Substitutions in a nanobody directed against a bacterial DNA-binding protein

Target, a bacterial DNA-binding protein or one domain of it: MSEALRIVCDTNTLISYLLLPNSVSSIAVRKAFERGVLLVSESTLNELADVLSRPKFDRYISLEDRQAFFRLFSRMYERVHIVYPVNACRDPKDNQFLEVAVNGGASIIISGDADLLVLHPFQGISILTAAQFNAL

Starting nanobody, numbered sequentially rather than by an antibody scheme: QVQLVESGGGLVQPGGSLRLSCVASGFTSDYFAMNWFRQAPGKEREFVAGVIFVDGATYYADSVKGRFTVSRDDAKNTVYLQMNSLKPEDTGVYYCKRLELGGFTSLWGQGTQVTVSS

The two are predicted to dock like this:
């Protein structure tokens, strides 16, 4: 049996997991929880919370259900304190996912974002699509 | 087959108390929330209180804080809502709802009527 994995998911992967229960992203996030621990930072959590609070999601899920999701999710992740900054992405906002992975000792980042994927492998960290992660 | 069954509703005077139960069957995971909602006639359902099952953390709407308490009995797969100091505006049908991670598969019970009236 493998060691427990330490995994980062980008915001869009988590949003797809939330909204699309049978999606490739949903399968990947469930597999990540089964195989190890999901890592987040204050910055990545704030982005997730900000995106989910947008009115466009009201037609999919109620505000109360989104709040319940965050309460559940908070029992499932490990929070990483960022002490070593990373500046490698074309879009500076994406650096936060590399920072979580580096500071948290992650082996895998799951993302569909080309700006992150192009950096694979990053300091020994695999950057994979949800489909690539599911194939492991 | 997964089911939620609420019970314990009834007619009560203002200032009185009731204890609602929500019995869950057919579930195999601890990673869920059980929320209580209520609906008054002509109004939308509103959140009342809830609990995270894995660690027992509870949370409440402002309108019920200090008066209502959520608890659970893991051996009986039951969530309770203790309602004290009841007011006429607490009148409605009370529902329990289960929310799981990974796709918002949610399940509602059929509801139990609570009426607060002199």
């Amino acid at each position: 049996m493998s060691e427990a994995l330490r995994i980062v998911c980008d915001t869009n992967t988590l949003i797809s997991y939330l909204l699309l229960p049978n999606s490739v992203s949903s399968i990947a996030v469930r597999k990540a929880f089964e195989r190890g621990v999901l890592l987040v930072s204050e910055s990545t959590l704030n982005e997730l919370a900000d995106v989910l609070s947008r009115p466009k999601f009201d037609r999919y899920i109620s505000l109360e259900d989104r709040q319940a999701f965050f309460r559940l999710f908070s029992r499932m992740y490990e929070r990483v304190h960022i002490v070593y900054p990373v500046n490698a992405c074309r879009d500076p906002k994406d650096n936060q996912f590399l920072e979580v992975a580096v500071n948290g000792g992650a082996s895998i980042i799951i993302s569909g974002d080309a700006d992150l994927l192009v950096l694979h492998p990053f300091q020994g960290i695999s950057i994979l699509t949800a489909a690539q992660f599911n194939a492991l | 087959q997964v089911q939620l069954v609420e019970s314990g509703g009834g007619l009560v005077q203002p200032g009185g108390s009731l204890r609602l139960s929500c019995v869950a069957s057919g579930f195999t995971s601890d990673y869920f929330a059980m929320n209580w909602f209520r609906q008054a006639p002509g109004k939308e359902r509103e959140f009342v209180a809830g609990v995270i099952f894995v660690d027992g953390a509870t949370y409440y709407a402002d309108s019920v804080k200090g008066r209502f308490t959520v608890s659970r009995d893991d051996a009986k797969n039951t969530v309770y809502l203790q309602m004290n100091s009841l007011k006429p505006e607490d009148t409605g049908v009370y529902y329990c709802k289960r929310l799981e991670l990974g796709g918002f598969t949610s399940l509602w019970g059929q509801g139990t009527q609570v009426t607060v009236s002199s």

All structures and effects described here are computed predictions, plausible but not verified by experiment.

1. The mutant A33V+G102Q alters two loops of the starting binder. Ala33 in CDR1 only grazes target Leu72, and Gly102 in CDR3 forms a backbone hydrogen bond to target Tyr17. The binder carrying both substitutions is predicted to bind far better and becomes the template, the design on which further mutants are built. Val33 now rests against Leu72, while Gln102 hydrogen-bonds to the target's Ser26, Arg30 and Tyr17 backbone and lies against Tyr17 and Pro21. Binder Leu101 and Phe104 also reach target Leu18 and Leu52, respectively. Closer packing and added hydrogen bonds may both contribute, but their shares cannot be separated here.

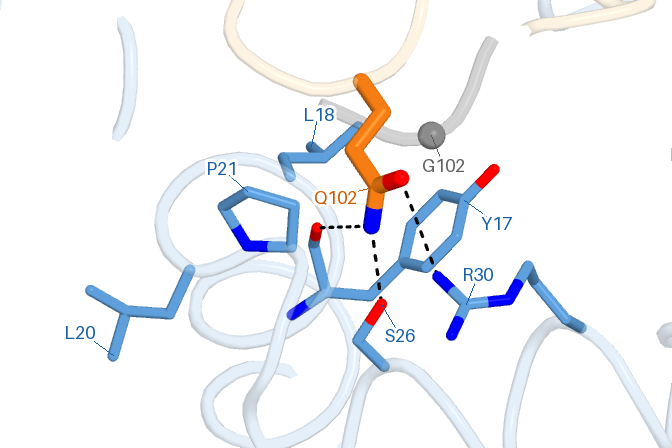
G102Q beside target Tyr17, Pro21, Ser26 and Arg30, with the old residue gray, the new side chain orange and target residues blue. Dashes in these pictures mark polar contacts in a single prediction; the text counts only contacts that most of the models share.

2. Q102L replaces the binder glutamine that hydrogen-bonds to target Tyr17, Ser26 and Arg30. Its predicted effect is to weaken binding, and the template is retained. Leu102 lies against target Glu34 instead. Neighboring Leu101 picks up a backbone hydrogen bond to Tyr17 and trades contacts with target Leu18 and Phe73 for Phe33, which binder Tyr31 no longer touches. Leucine has no polar side-chain atoms, so the loop probably shifts for want of the glutamine's anchoring bonds.

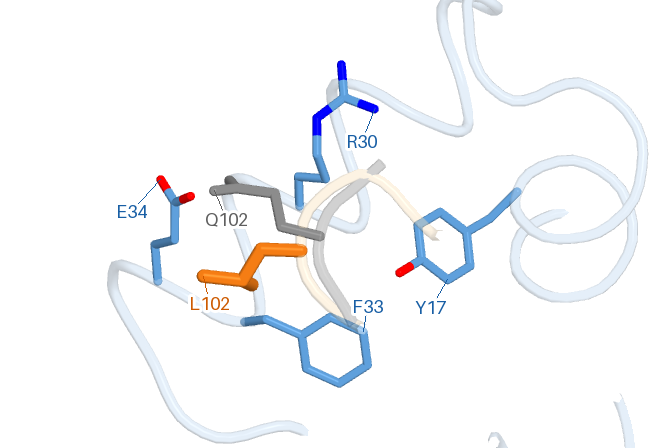
Q102L near target Tyr17, Arg30, Phe33 and Glu34, with the old binder superimposed on the new pose.

3. I52V+D55Y changes the binder's CDR2, where Ile52 lies against target Arg71, Leu72 and Arg75, and Asp55 forms a salt bridge with Arg75. The model suggests that the pair severely hinders recognition of the target, and neither substitution is kept. The mutant cannot be placed reliably. Valine shortens a nonpolar side chain and tyrosine removes the charge facing Arg75; either could be responsible.

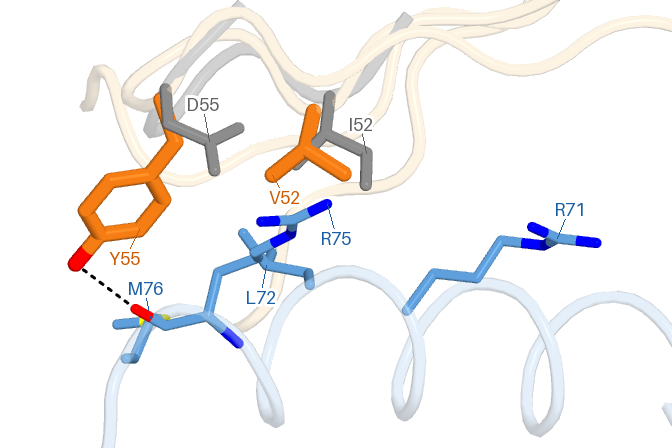
I52V+D55Y with target Arg71, Leu72, Arg75 and Met76.

4. S106Y replaces a CDR3 serine that hydrogen-bonds to target Asp65. Relative to the template, it is likely detrimental to binding and is not adopted. Tyr106 makes only a glancing contact with Asp65. Although tyrosine also has a hydroxyl, it sits at the end of a long, rigid ring, whereas this site appears to suit a compact polar residue.

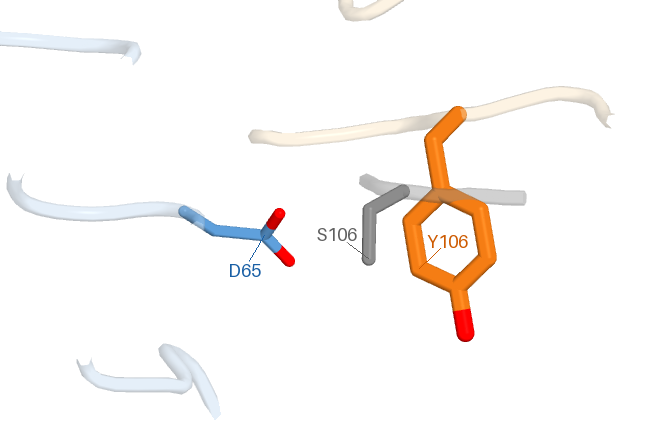
S106Y beside target Asp65.

5. F32L+L101I combines changes in the binder's CDR1 and CDR3. Phe32 just brushes target Leu72, while Leu101 nestles among target Tyr17, Leu18, Phe69, Leu72, Phe73 and Met76. The binder carrying this pair is predicted to bind far worse than the template, which stands. No dependable pose emerges. Isoleucine branches closer to the backbone than leucine and may fit this hydrophobic patch poorly, though Phe32 could also matter by supporting its own loop.

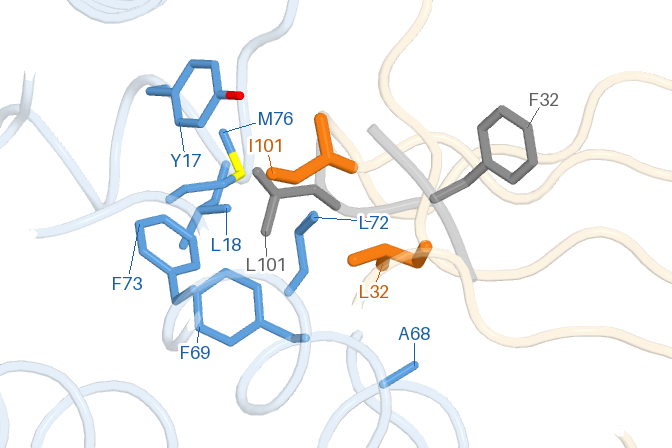
F32L+L101I with target Tyr17, Leu18, Phe69, Leu72, Phe73 and Met76.

6. Y59E+L101Y alters binder Tyr59, a CDR2 residue resting against target Arg71, along with Leu101 in the hydrophobic patch. The expected effect is to weaken binding greatly, so both are discarded. The model finds no convincing arrangement of the complex. Tyrosine may be the wrong size and shape for the leucine's site, and glutamate gives up the ring against Arg71 despite offering a complementary charge. Neither cause is isolated.

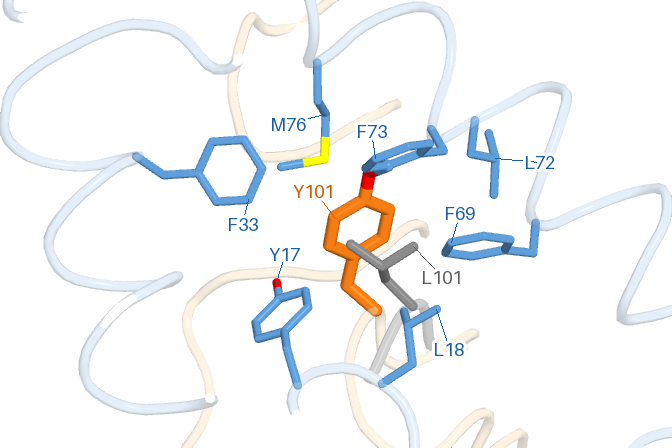
L101Y among target Tyr17, Leu18, Phe33, Phe69, Leu72, Phe73 and Met76.

7. S106M returns to the binder serine that hydrogen-bonds to target Asp65. The model suggests that it strongly hinders recognition, and serine stays. Met106 scarcely reaches Asp65, and its long nonpolar side chain cannot donate a hydrogen bond to the carboxylate. This fits a preference for a small polar residue, although the contacts do not explain why methionine fares worse than tyrosine.

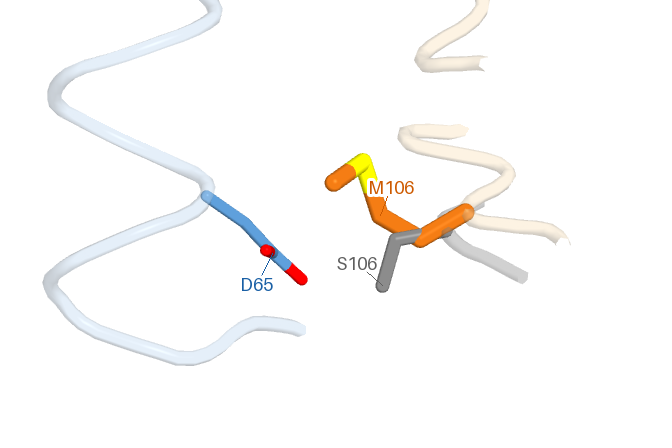
S106M beside target Asp65.

8. L99M+Q102A changes two CDR3 residues: Leu99, which touches target Asp65, Ala68 and Phe69, and Gln102, with its bonds to target Tyr17, Ser26 and Arg30. The pair is likely unfavorable for binding and is not carried forward. Met99 keeps Ala68 and Phe69 but loses Asp65, and Ala102 touches only Tyr17. Binder Phe104 gains a backbone hydrogen bond with target Leu18, while binder Tyr31 and Leu101 lose target Phe33 and Phe73, respectively. Loss of the glutamine's bonds is a plausible cause, although methionine may contribute.

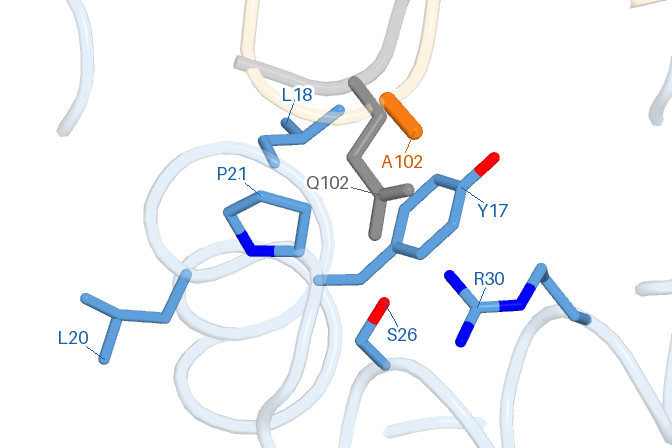
Q102A with target Tyr17, Leu18, Pro21, Ser26 and Arg30.

9. I52W enlarges the CDR2 residue that lies against target Arg71, Leu72 and Arg75. The binder carrying it is predicted to fall far short of the template in binding, and isoleucine is retained. Its position on the target is left uncertain. Leu72 and the aliphatic stems of the two arginines probably form a closely fitted site on the helix that cannot accommodate an indole ring.

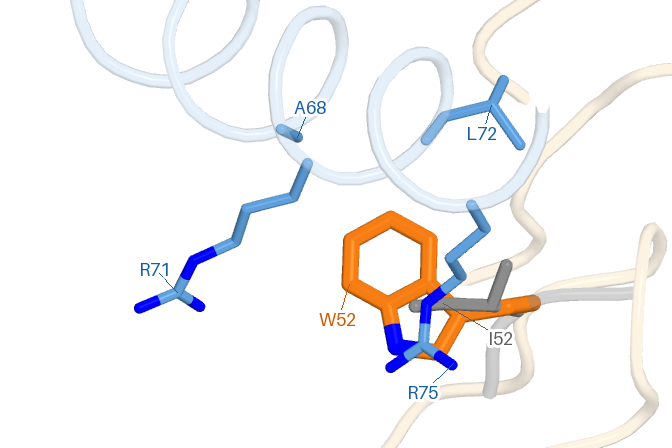
I52W with target Ala68, Arg71, Leu72 and Arg75.

10. I52Q puts a polar side chain at the same binder position, against target Arg71, Leu72 and Arg75. Its computed effect is to weaken binding sharply, leaving the template unchanged. Again no reliable complex is obtained. Glutamine is much nearer to isoleucine in size than tryptophan is, so the site seems to require a branched, nonpolar shape as well as a suitable volume.

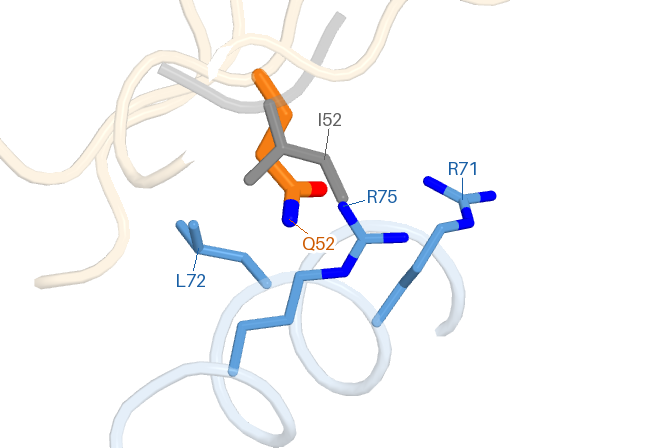
I52Q with target Arg71, Leu72 and Arg75.

11. Y31F+I52S removes the hydroxyl from binder Tyr31, which contacts target Phe33 and Met76 from CDR1, and shortens Ile52 beside target Arg71, Leu72 and Arg75. The model suggests that the pair greatly impairs recognition, and it is set aside. The binding mode is unresolved. Serine would give up most of the nonpolar surface at a position already shown to be sensitive, but the effect of Y31F alone is unknown.

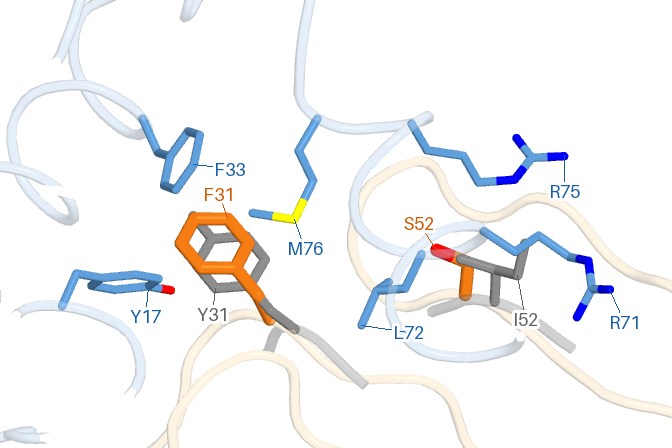
Y31F+I52S with target Phe33, Arg71, Leu72, Arg75 and Met76.

12. Y59T+F104D replaces two aromatic residues of the binder. Tyr59 rests against target Arg71, and Phe104 in CDR3 sits among target Leu18, Leu19, Leu52, Tyr60, Ile61 and Phe69. The pair is likely very detrimental to binding, and the template is kept. No trustworthy pose results. Burying a carboxylate in so hydrophobic a pocket should be costly, although losing the ring at position 59 may add to the effect.

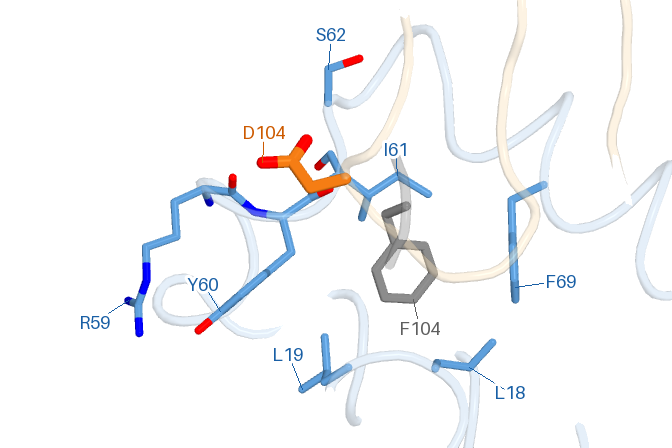
F104D near target Leu18, Leu19, Tyr60, Ile61 and Phe69, with the mutant superimposed on the template's pose.

13. F104W enlarges the binder ring in the pocket lined by target Leu18, Leu19, Leu52, Tyr60, Ile61 and Phe69. The binder carrying it is predicted to roughly match the template in binding, so phenylalanine remains. Trp104 keeps Leu19, Leu52, Ile61 and Phe69, and exchanges Leu18 and Tyr60 for target Phe57. The pocket apparently accepts a larger aromatic group, with gains and losses about balancing.

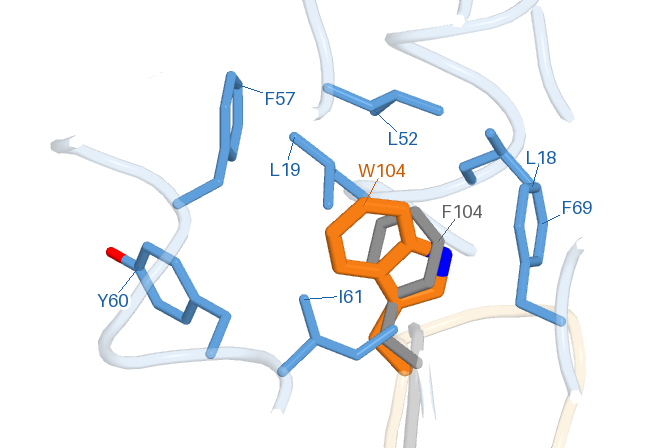
F104W among target Leu18, Leu19, Leu52, Phe57, Tyr60, Ile61 and Phe69.

14. Y31V+Q102I alters binder Tyr31, which touches target Phe33 and Met76, and Gln102, which bonds to target Tyr17, Ser26 and Arg30. The predicted effect is to weaken binding considerably, and neither is adopted. The model cannot settle on a pose. The mutant lacks both an aromatic ring in CDR1 and a hydrogen-bonding amide in CDR3, and the two losses may compound.

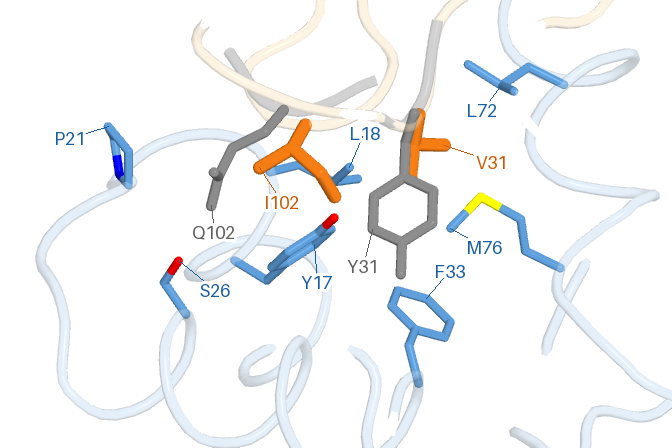
Y31V+Q102I near target Tyr17, Pro21, Ser26, Phe33 and Met76, with the mutant superimposed on the template's pose.

15. L99F replaces the CDR3 leucine that contacts target Asp65, Ala68 and Phe69. The model suggests that it greatly enhances recognition, and this mutant becomes the template. Phe99 keeps those contacts and extends to target Leu72. Binder Val33 also gains target Ala68, while Leu101 loses target Phe73. The broad ring probably covers the helix face more completely, using the room left by the small side chain of Ala68.

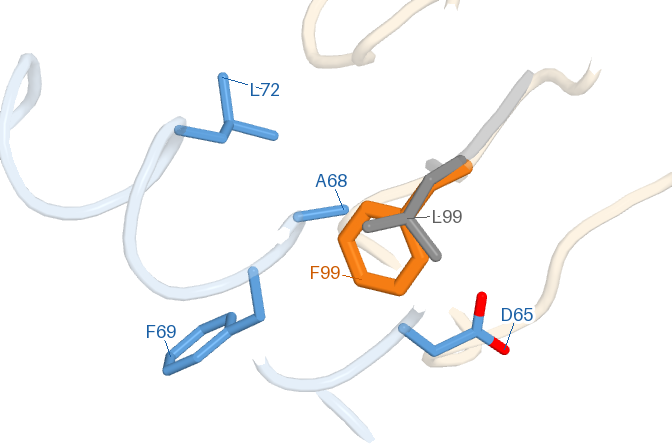
L99F with target Asp65, Ala68, Phe69 and Leu72.

16. S106N exchanges the binder hydroxyl that hydrogen-bonds to target Asp65 for an amide. Relative to the new template, it is likely detrimental to binding and is dropped. Asn106 preserves the bond, and binder Lys97 gains a salt bridge with target Glu64, but Val33 loses target Ala68 and Phe99 loses target Leu72. The hydrogen bond alone thus seems insufficient: the larger residue may nudge the binder away from its closest packing.

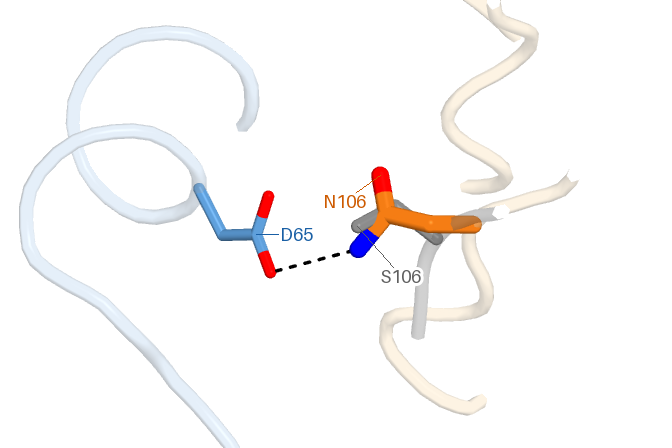
S106N beside target Asp65.

17. K97Q neutralizes the CDR3 lysine that forms a salt bridge with target Asp65. The binder carrying it is expected to bind about as well as the template, which is retained. Gln97 hydrogen-bonds to Asp65, and binder Trp108 meets target Glu64, while binder Val33 and Val54 lose target Leu72. A neutral donor appears able to stand in for the charge here.

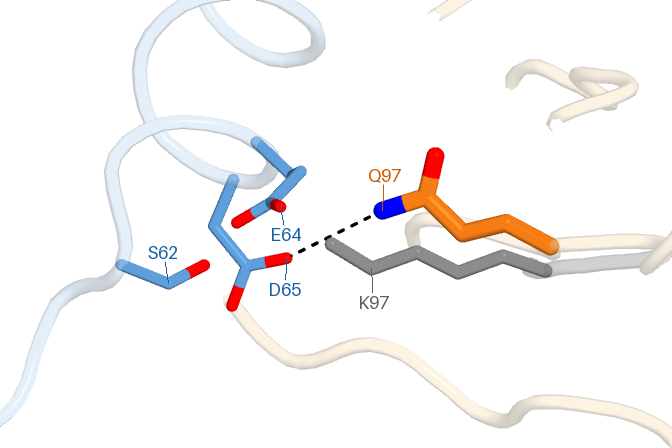
K97Q with target Ser62, Glu64 and Asp65.

18. Q102I, now without Y31V, replaces the binder glutamine bonded to target Tyr17, Ser26 and Arg30. Its predicted effect is to weaken binding, so glutamine stays. Ile102 lies against Tyr17 and Arg30 but forms no hydrogen bonds. As with leucine, nonpolar contact apparently cannot replace what the amide provides.

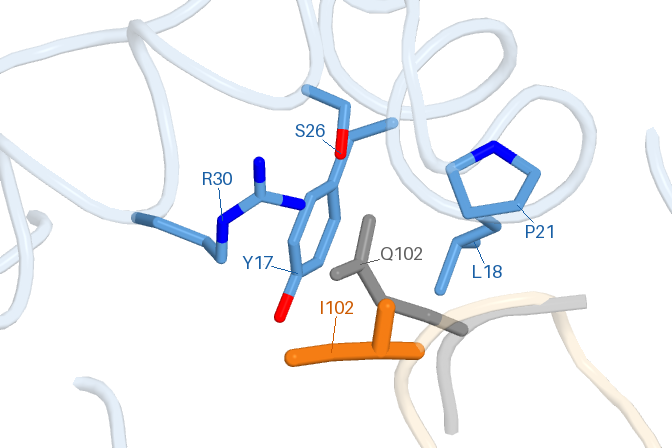
Q102I with target Tyr17, Leu18, Pro21, Ser26 and Arg30.

The best design overall is mutant 15, which carries A33V+L99F+G102Q. It has a confidently modelled interface and is predicted to bind far better than the starting nanobody.

Final sequence: QVQLVESGGGLVQPGGSLRLSCVASGFTSDYFVMNWFRQAPGKEREFVAGVIFVDGATYYADSVKGRFTVSRDDAKNTVYLQMNSLKPEDTGVYYCKRFELQGFTSLWGQGTQVTVSS

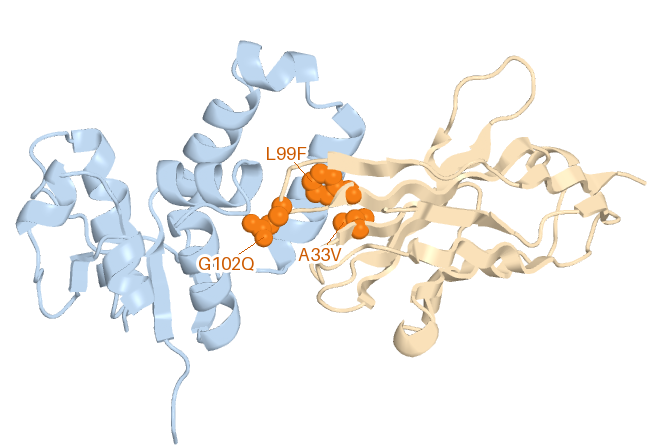
The final complex, with the target pale blue, the binder pale orange and the side chains that differ from the start as orange spheres.

The predictions favor a binder that covers the target's hydrophobic surface with well-fitted side chains, chiefly from CDR3. Phenylalanine at binder position 99 spans target Ala68, Phe69 and Leu72, with Val33 alongside. Position 104 suits phenylalanine or tryptophan in the pocket around target Leu52, Ile61 and Phe69. Ile52 is favored against target Arg71, Leu72 and Arg75, where both a bulky and a polar replacement fare badly. Leu101, between target Tyr17 and Met76, also seems worth keeping, as do Tyr31, Tyr59 and the Asp55 salt bridge to target Arg75, although these were changed only in pairs.

Around this core, the predictions favor specific polar partners: glutamine at binder position 102 for target Tyr17, Ser26 and Arg30, and serine at 106 with lysine or glutamine at 97 for target Asp65. They argue against nonpolar side chains at 102, residues larger than serine at 106, replacement of Ile52 and, less directly, a charge in the pocket that holds Phe104.